User: The target is Cytoplasmic protein.

Target sequence: MFDKQWLIKLANMTMPFGKYQGRVLIDLPEEYLLWFADKGFPEGELGQLLALALEIRINGQENLLDPLRNYPSIH

Starting nanobody: EVQLVESGGGLVQPGGSLTLSCAASGFTSRPLGMAWYRQAPGKKRELVAYIFNGGFILYMKSVKGRFTISRDNAKNSVYLQMNSLRAEDTAVYYCAALDREDIRRYWGQGTLVTVSS

Co-folded model of the target and the binder:
Amino acid sequence: MFDKQWLIKLANMTMPFGKYQGRVLIDLPEEYLLWFADKGFPEGELGQLLALALEIRINGQENLLDPLRNYPSIH
Amino acid sequence: EVQLVESGGGLVQPGGSLTLSCAASGFTSRPLGMAWYRQAPGKKRELVAYIFNGGFILYMKSVKGRFTISRDNAKNSVYLQMNSLRAEDTAVYYCAALDREDIRRYWGQGTLVTVSS
Repeated sequence: MFDKQWLIKLANMTMPFGKYQGRVLIDLPEEYLLWFADKGFPEGELGQLLALALEIRINGQENLLDPLRNYPSIH
Repeated sequence: EVQLVESGGGLVQPGGSLTLSCAASGFTSRPLGMAWYRQAPGKKRELVAYIFNGGFILYMKSVKGRFTISRDNAKNSVYLQMNSLRAEDTAVYYCAALDREDIRRYWGQGTLVTVSS
């Protein structure tokens, strides 16, 4: 199963650059995520989160993240 | 006309190793990604590992460090090296490919892996 910490990040982290800068990662358009799948996800943690976002979206499981949204940014 | 053909499944002892192979044919362009999923008796099909066209790899937590996905782009083939196998790895393993042209996931017929003494 996926790491819960990664799921919390998907539900709360925002895209740090590009056309959808500021949008929560799990809310990125599927076509945008598919573009990364074709051309290459970014290196590091962001790339892993985007790849995971795509897998969740393809499986129609994005609602699993709803309880994790707006998780406190402090701490 | 799209076909995915898995091979390499079988019976193996705990701690053993197997290599699964999947050959893809009938795609007009290289898939956006290829993956291995598995389904154990009474459970839902779950992702094991994914390799994307750009080379990025994603593993499920339970297999990371034990399984390795790899790809041969010239043959449109994907492989899963499974090491340190455990009884809970017993499942039917399915190859999948995400088609670039219609954004559909295509599935193989599956190959059974049984990990038992």

Model: All structures and outcomes here come from model predictions rather than experiments.

User: Numbering each chain sequentially, what does Ile103Val + Arg105Leu do to the binder?

Model: In CDR3, Ile103 rests against target Leu34, and Arg105 hydrogen-bonds to target Asn59. The predicted effect is strongly negative, so the starting design remains the incumbent. No reliable pose emerges. A shortened hydrophobic contact and a lost hydrogen bond could both contribute.

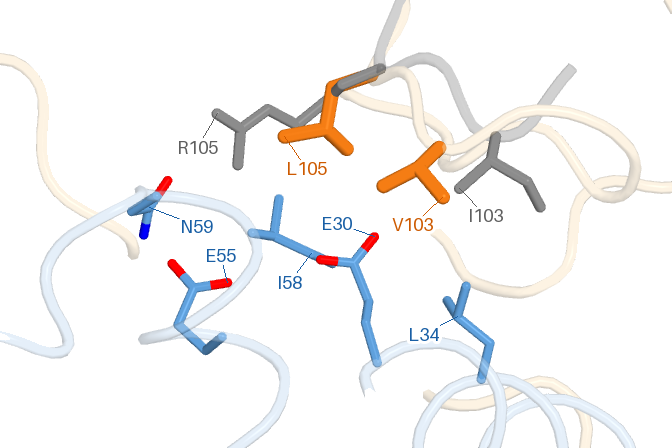
Ile103Val + Arg105Leu is overlaid on the earlier pose, with old side chains gray, new ones orange and target residues, including Leu34 and Asn59, blue. Throughout, dashed lines are the polar contacts of just the one model drawn; the text goes by what most predictions agree on, which may be fewer bonds.

User: What about Phe56Leu?

Model: Phe56, in CDR2, lies against target Phe41, Gly47, Gln48 and Ala51. The predicted effect is neutral, and the incumbent stays. Leucine keeps Phe41 and Gln48, while binder Arg105 gains contact with target Ile58. An aromatic ring seems dispensable here.

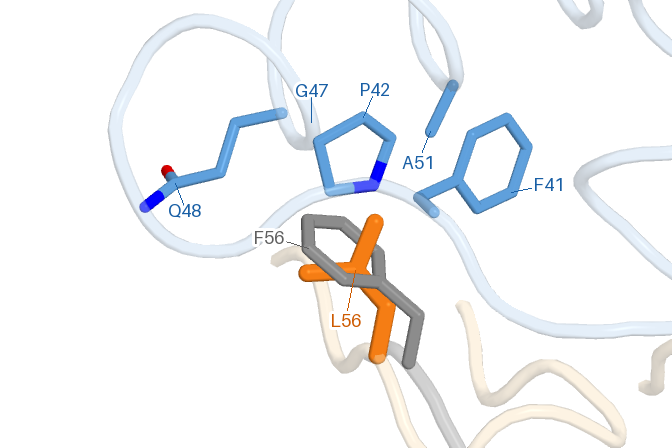
Phe56Leu appears beside target Phe41, Gly47, Gln48 and Ala51.

User: And Leu58Phe?

Model: Leu58 of CDR2 touches target Ala51. This replacement has a positive predicted effect and enters the incumbent. The ring reaches target Trp6, Gln48 and Leu52 instead, probably burying more surface.

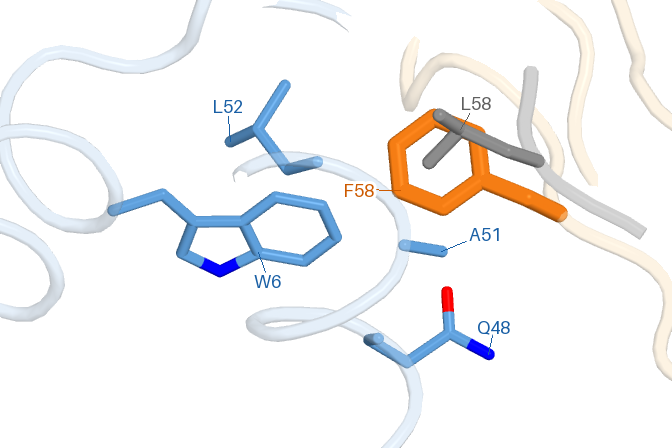
Leu58Phe is shown with target Trp6, Gln48, Ala51 and Leu52.

User: How does Phe52Tyr + Ile57Lys + Phe58Leu fare?

Model: Within CDR2, Phe52 contacts target Ala37, Phe41 and Ala51, Ile57 grazes target Gln48, and Phe58 has the contacts just described. The predicted effect is neutral, so nothing carries forward. Tyr52 keeps the same partners, Lys57 makes no lasting contact, and Leu58 returns to Ala51. Individual effects may offset one another.

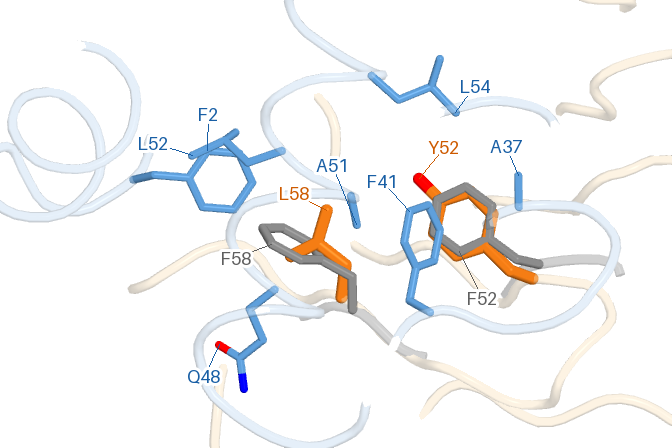
Phe52Tyr + Phe58Leu appears among target Ala37, Phe41, Ala51 and Leu52.

User: What happens with Leu32Lys + Phe56Ser + Arg100His?

Model: Leu32 in CDR1 touches target Leu34 and Asp38, Phe56 covers the target's Phe41 patch, and Arg100 in CDR3 forms a salt bridge with Asp38. The predicted effect is sharply negative. The binder cannot be placed confidently, plausibly because hydrophobic packing and a charge pair go together.

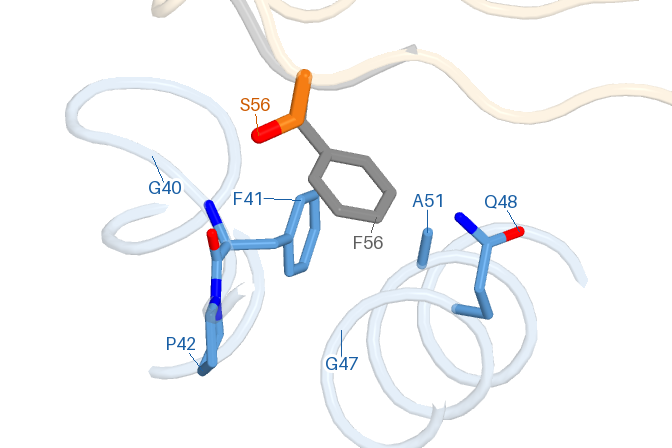
Phe56Ser is overlaid on the earlier pose near target Phe41 and Gln48.

User: What about Ser29Phe + Arg105Gln?

Model: Ser29 in CDR1 has no stable contact, while Arg105 now pairs with target Glu55 and hydrogen-bonds to target Asn59. With a positive predicted effect, this becomes the incumbent. Phe29 also lacks a stable contact, but Gln105 rests on target Ile58. Binder Tyr50 gains contact with Ile58 too, and framework Tyr37 gains a hydrogen bond to Asn59. The shorter glutamine may let this helix settle closer, though neither replacement is isolated.

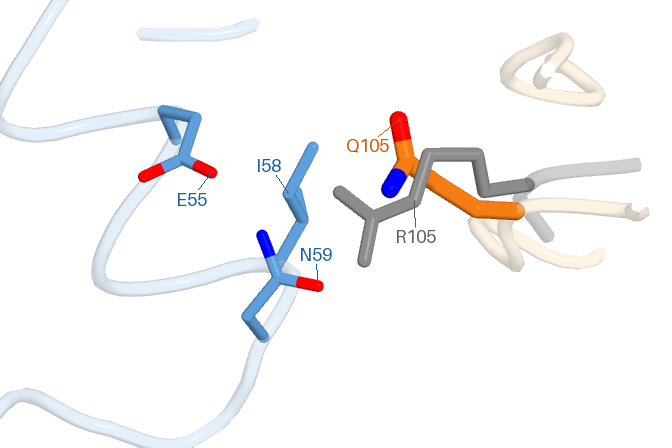
Arg105Gln is drawn with target Glu55, Ile58 and Asn59.

User: And Gly54Ser?

Model: Gly54 in CDR2 makes backbone-to-backbone hydrogen bonds with target Ala37 and Asp38. This step has a large negative predicted effect, leaving no dependable pose. Such a close approach probably requires glycine's small size or backbone freedom.

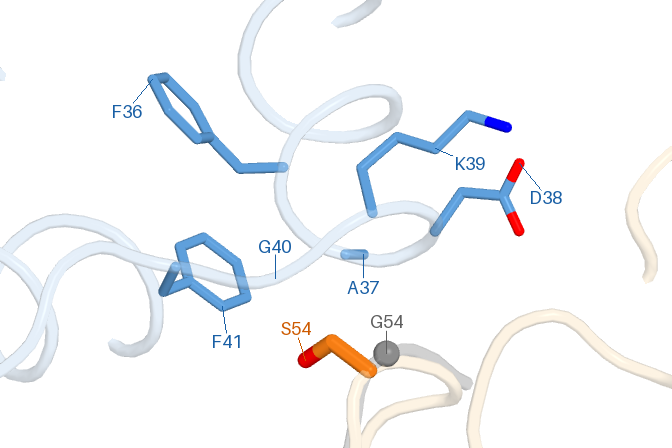
Gly54Ser is superimposed on the earlier pose beside target Ala37 and Asp38.

User: What does Leu32Ile + Gln105Leu do?

Model: Leu32 meets target Leu34 and Asp38, and Gln105 meets target Ile58. The predicted effect is strongly negative, and the pose is uncertain. Altered branching at 32 or lost polarity at 105 could be responsible.

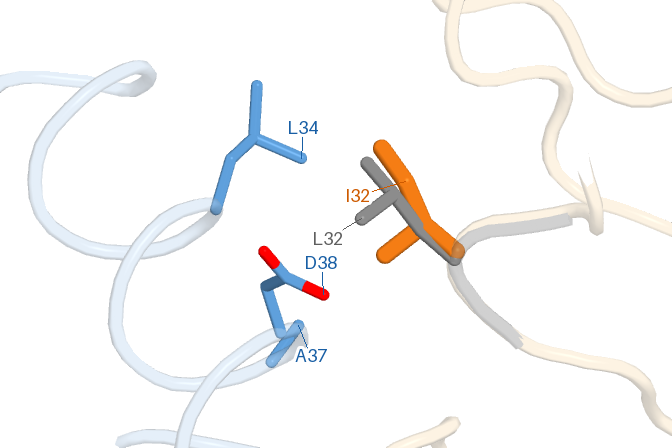
Leu32Ile is overlaid on the earlier pose near target Leu34, Ala37 and Asp38.

User: And Leu32Ile + Phe58Leu + Gln105Leu?

Model: Leu32 and Gln105 start from those same contacts, and Phe58 touches target Gln48 and Leu52. Again the predicted effect is strongly negative. Ile32 keeps target Leu34 but trades Asp38 for Ala37, Leu58 meets target Phe2 and Ala51, and Leu105 stays on target Ile58. The pair shared with the previous step is the likely liability.

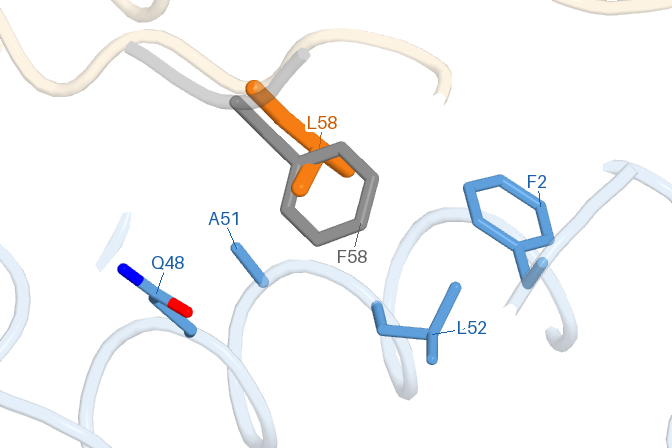
Phe58Leu appears with target Phe2, Gln48, Ala51 and Leu52.

User: How about Leu32Ile + Asp99Ser + Gln105Leu?

Model: Leu32 and Gln105 start as before, and Asp99 in CDR3 has no persistent contact. The predicted effect is negative. Ile32 touches target Leu34 and Ala37, Leu105 touches target Ile58, and Ser99 finds no steady partner. The shared pair again seems unfavorable, but the contacts do not explain the milder loss with Ser99.

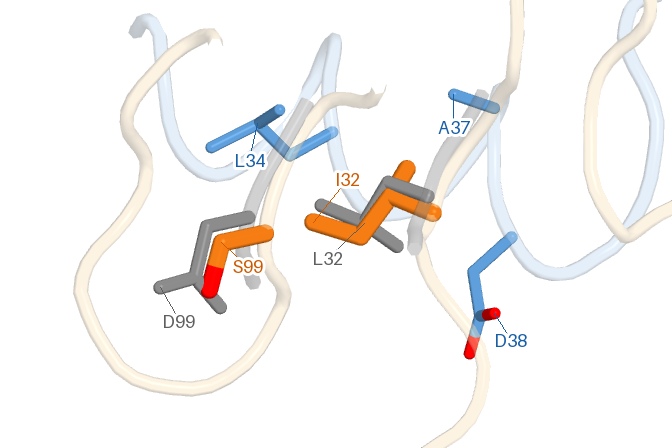
Leu32Ile + Asp99Ser is shown with target Leu34, Ala37 and Asp38.

User: What happens with Ile103Phe?

Model: Ile103 leans on target Leu34. A strongly negative predicted effect follows, with no trustworthy pose. The phenyl ring may be too bulky for this spot.

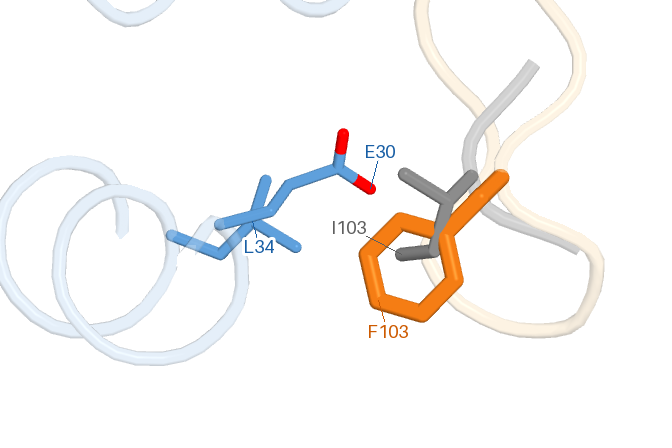
Ile103Phe is superimposed on the earlier pose beside target Glu30 and Leu34.

User: And Phe52Tyr alone?

Model: Phe52 sits against target Ala37, Phe41 and Ala51. Here the predicted effect is negative. Tyrosine retains those partners, but binder Tyr37 loses its hydrogen bond to target Asn59. The hydroxyl may shift the fit on this nonpolar patch, although the earlier neutral combination suggests that the cost depends on context.

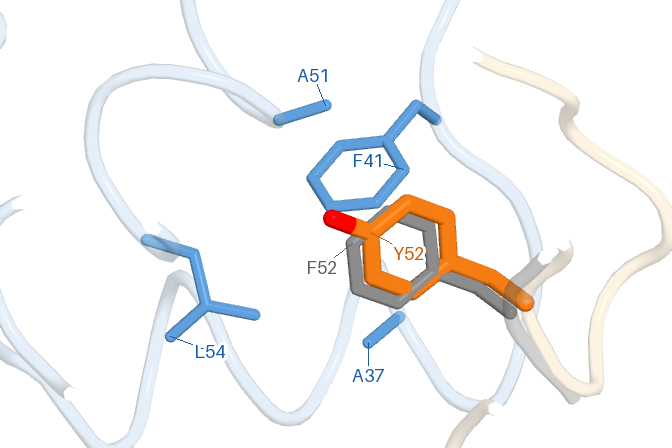
Phe52Tyr is drawn with target Ala37, Phe41, Ala51 and Leu54.

User: What about Phe52Asp + Phe56Tyr + Gln105Ile?

Model: Both phenylalanines cover the area around target Phe41 and Ala51, while Gln105 touches target Ile58. The predicted effect is heavily negative, and no clear pose forms. Burying aspartate's charge is a plausible cause, though the other replacements may contribute.

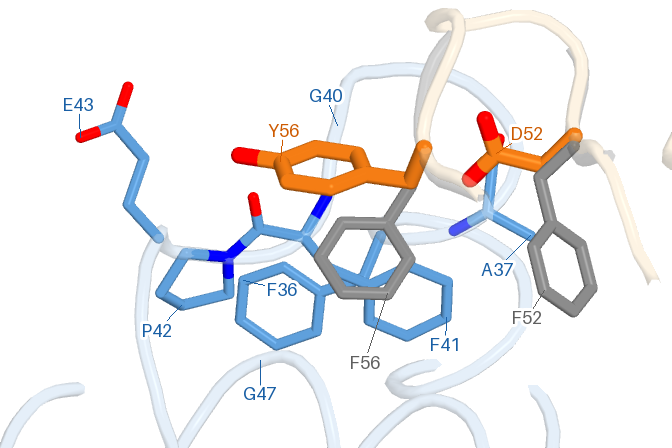
Phe52Asp + Phe56Tyr is overlaid on the earlier pose near target Ala37, Phe41 and Gly47.

User: How does Leu32Arg + Gly54Lys + Phe56Asp fare?

Model: Leu32 contacts target Leu34 and Asp38, Gly54 bonds to the target backbone, and Phe56 covers the target's Phe41 patch. This step's predicted effect is strongly negative, without a reliable pose. Charged side chains probably suit these close, largely nonpolar contacts poorly.

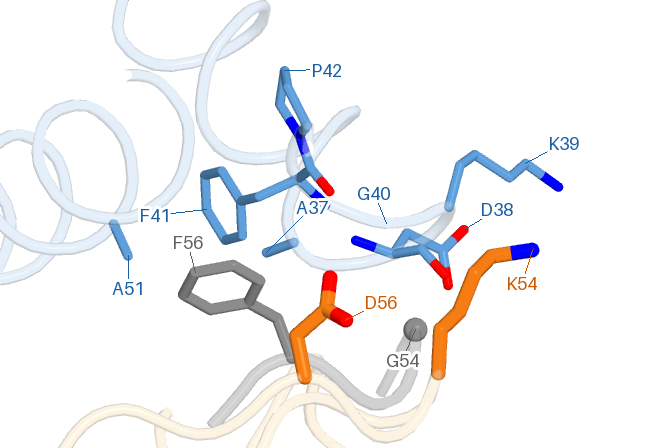
Gly54Lys + Phe56Asp is superimposed on the earlier pose by target Ala37, Asp38 and Phe41.

User: And Phe58Leu alone?

Model: Phe58 touches target Gln48 and Leu52. The predicted effect is positive, so leucine returns to the incumbent. It now contacts target Phe2, Ala51 and Leu52. The preference may have reversed because Ser29Phe + Arg105Gln altered the fit: after that step, the ring no longer reaches target Trp6.

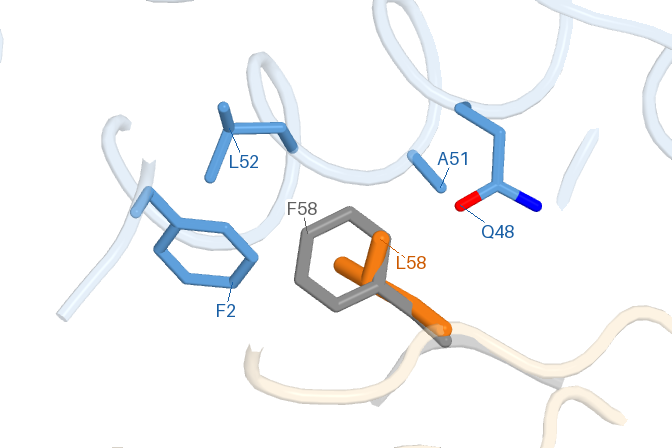
Phe58Leu is shown among target Phe2, Gln48, Ala51 and Leu52.

User: What does Phe56Lys + Leu58Ser + Arg100His do?

Model: Phe56 and Leu58 cover the target surface around Phe41, Ala51 and Leu52, and Arg100 pairs with target Asp38. The predicted effect is sharply negative. The binder's placement becomes uncertain, probably through losing hydrophobic cover, the salt bridge or both.

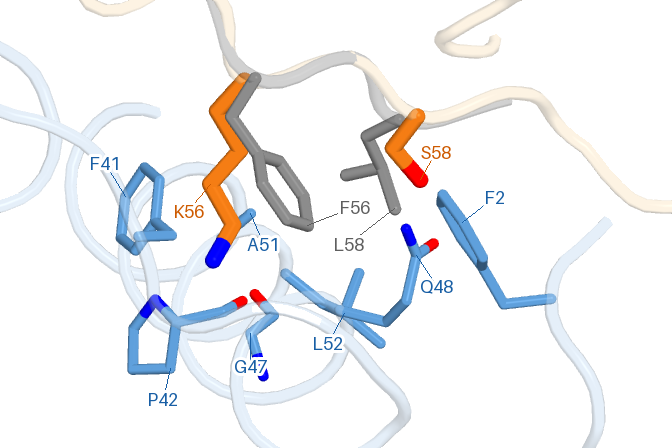
Phe56Lys + Leu58Ser is overlaid on the earlier pose near target Phe41, Ala51 and Leu52.

User: What about Tyr50Phe + Phe56Leu + Ile103His?

Model: Tyr50 in CDR2 lies against target Glu55 and Ile58, Phe56 against target Phe41, Gly47, Gln48 and Ala51, and Ile103 against target Leu34. The predicted effect is positive, making this the incumbent. All three new residues keep those partners. Binder Leu58 exchanges target Phe2 for Gln48, and binder Asn53 loses a backbone hydrogen bond to target Ala37. These contacts do not explain the gain, and no single replacement can be credited.

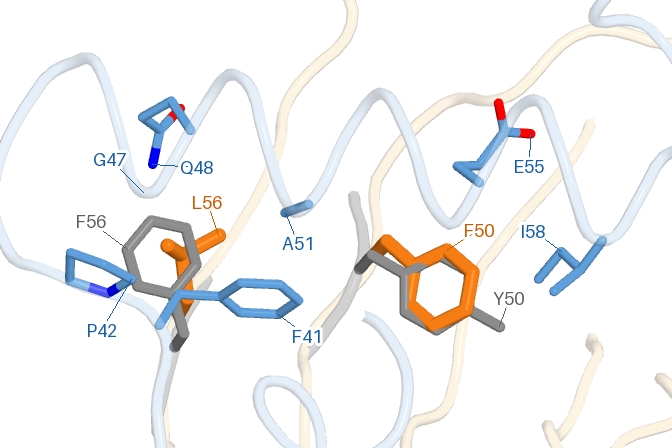
Tyr50Phe + Phe56Leu appears with target Phe41, Gln48, Glu55 and Ile58.

User: Which design is best overall?

Model: The current incumbent, carrying Ser29Phe + Tyr50Phe + Phe56Leu + Ile103His + Arg105Gln. Against the start, the predicted effect is strongly positive, and the interface is confidently modelled.

Final nanobody: EVQLVESGGGLVQPGGSLTLSCAASGFTFRPLGMAWYRQAPGKKRELVAFIFNGGLILYMKSVKGRFTISRDNAKNSVYLQMNSLRAEDTAVYYCAALDREDHRQYWGQGTLVTVSS

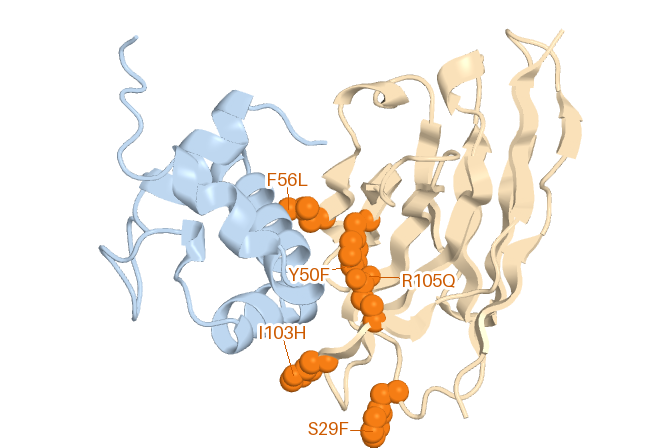
The final complex shows the target in pale blue and the binder in pale orange, with side chains that differ from the start as orange spheres.

User: What does this target want from a binder?

Model: The predictions favor hydrophobic CDR2 side chains over target Phe41, Ala51 and Leu52: phenylalanine at 52, and leucine or phenylalanine at 56 and 58, with the choice at 58 depending on context. They favor glycine at 54 against the target backbone.

Around target Asp38, the favored binder keeps Leu32 for packing, Asn53 for a hydrogen bond and Arg100 for a salt bridge. Isoleucine or histidine at 103 covers target Leu34. Along the target helix bearing Glu55, Ile58 and Asn59, binder Leu47, Phe50 and Leu98 supply packing, while Tyr37 and Gln105 supply hydrogen bonds.

Single replacements argue against serine at 54, phenylalanine at 103 and, less strongly, tyrosine at 52. The predictions also disfavor charged or small polar residues at the hydrophobic positions, replacing Leu32 or Arg100, and aliphatic residues at 105, though that evidence comes only from combined replacements.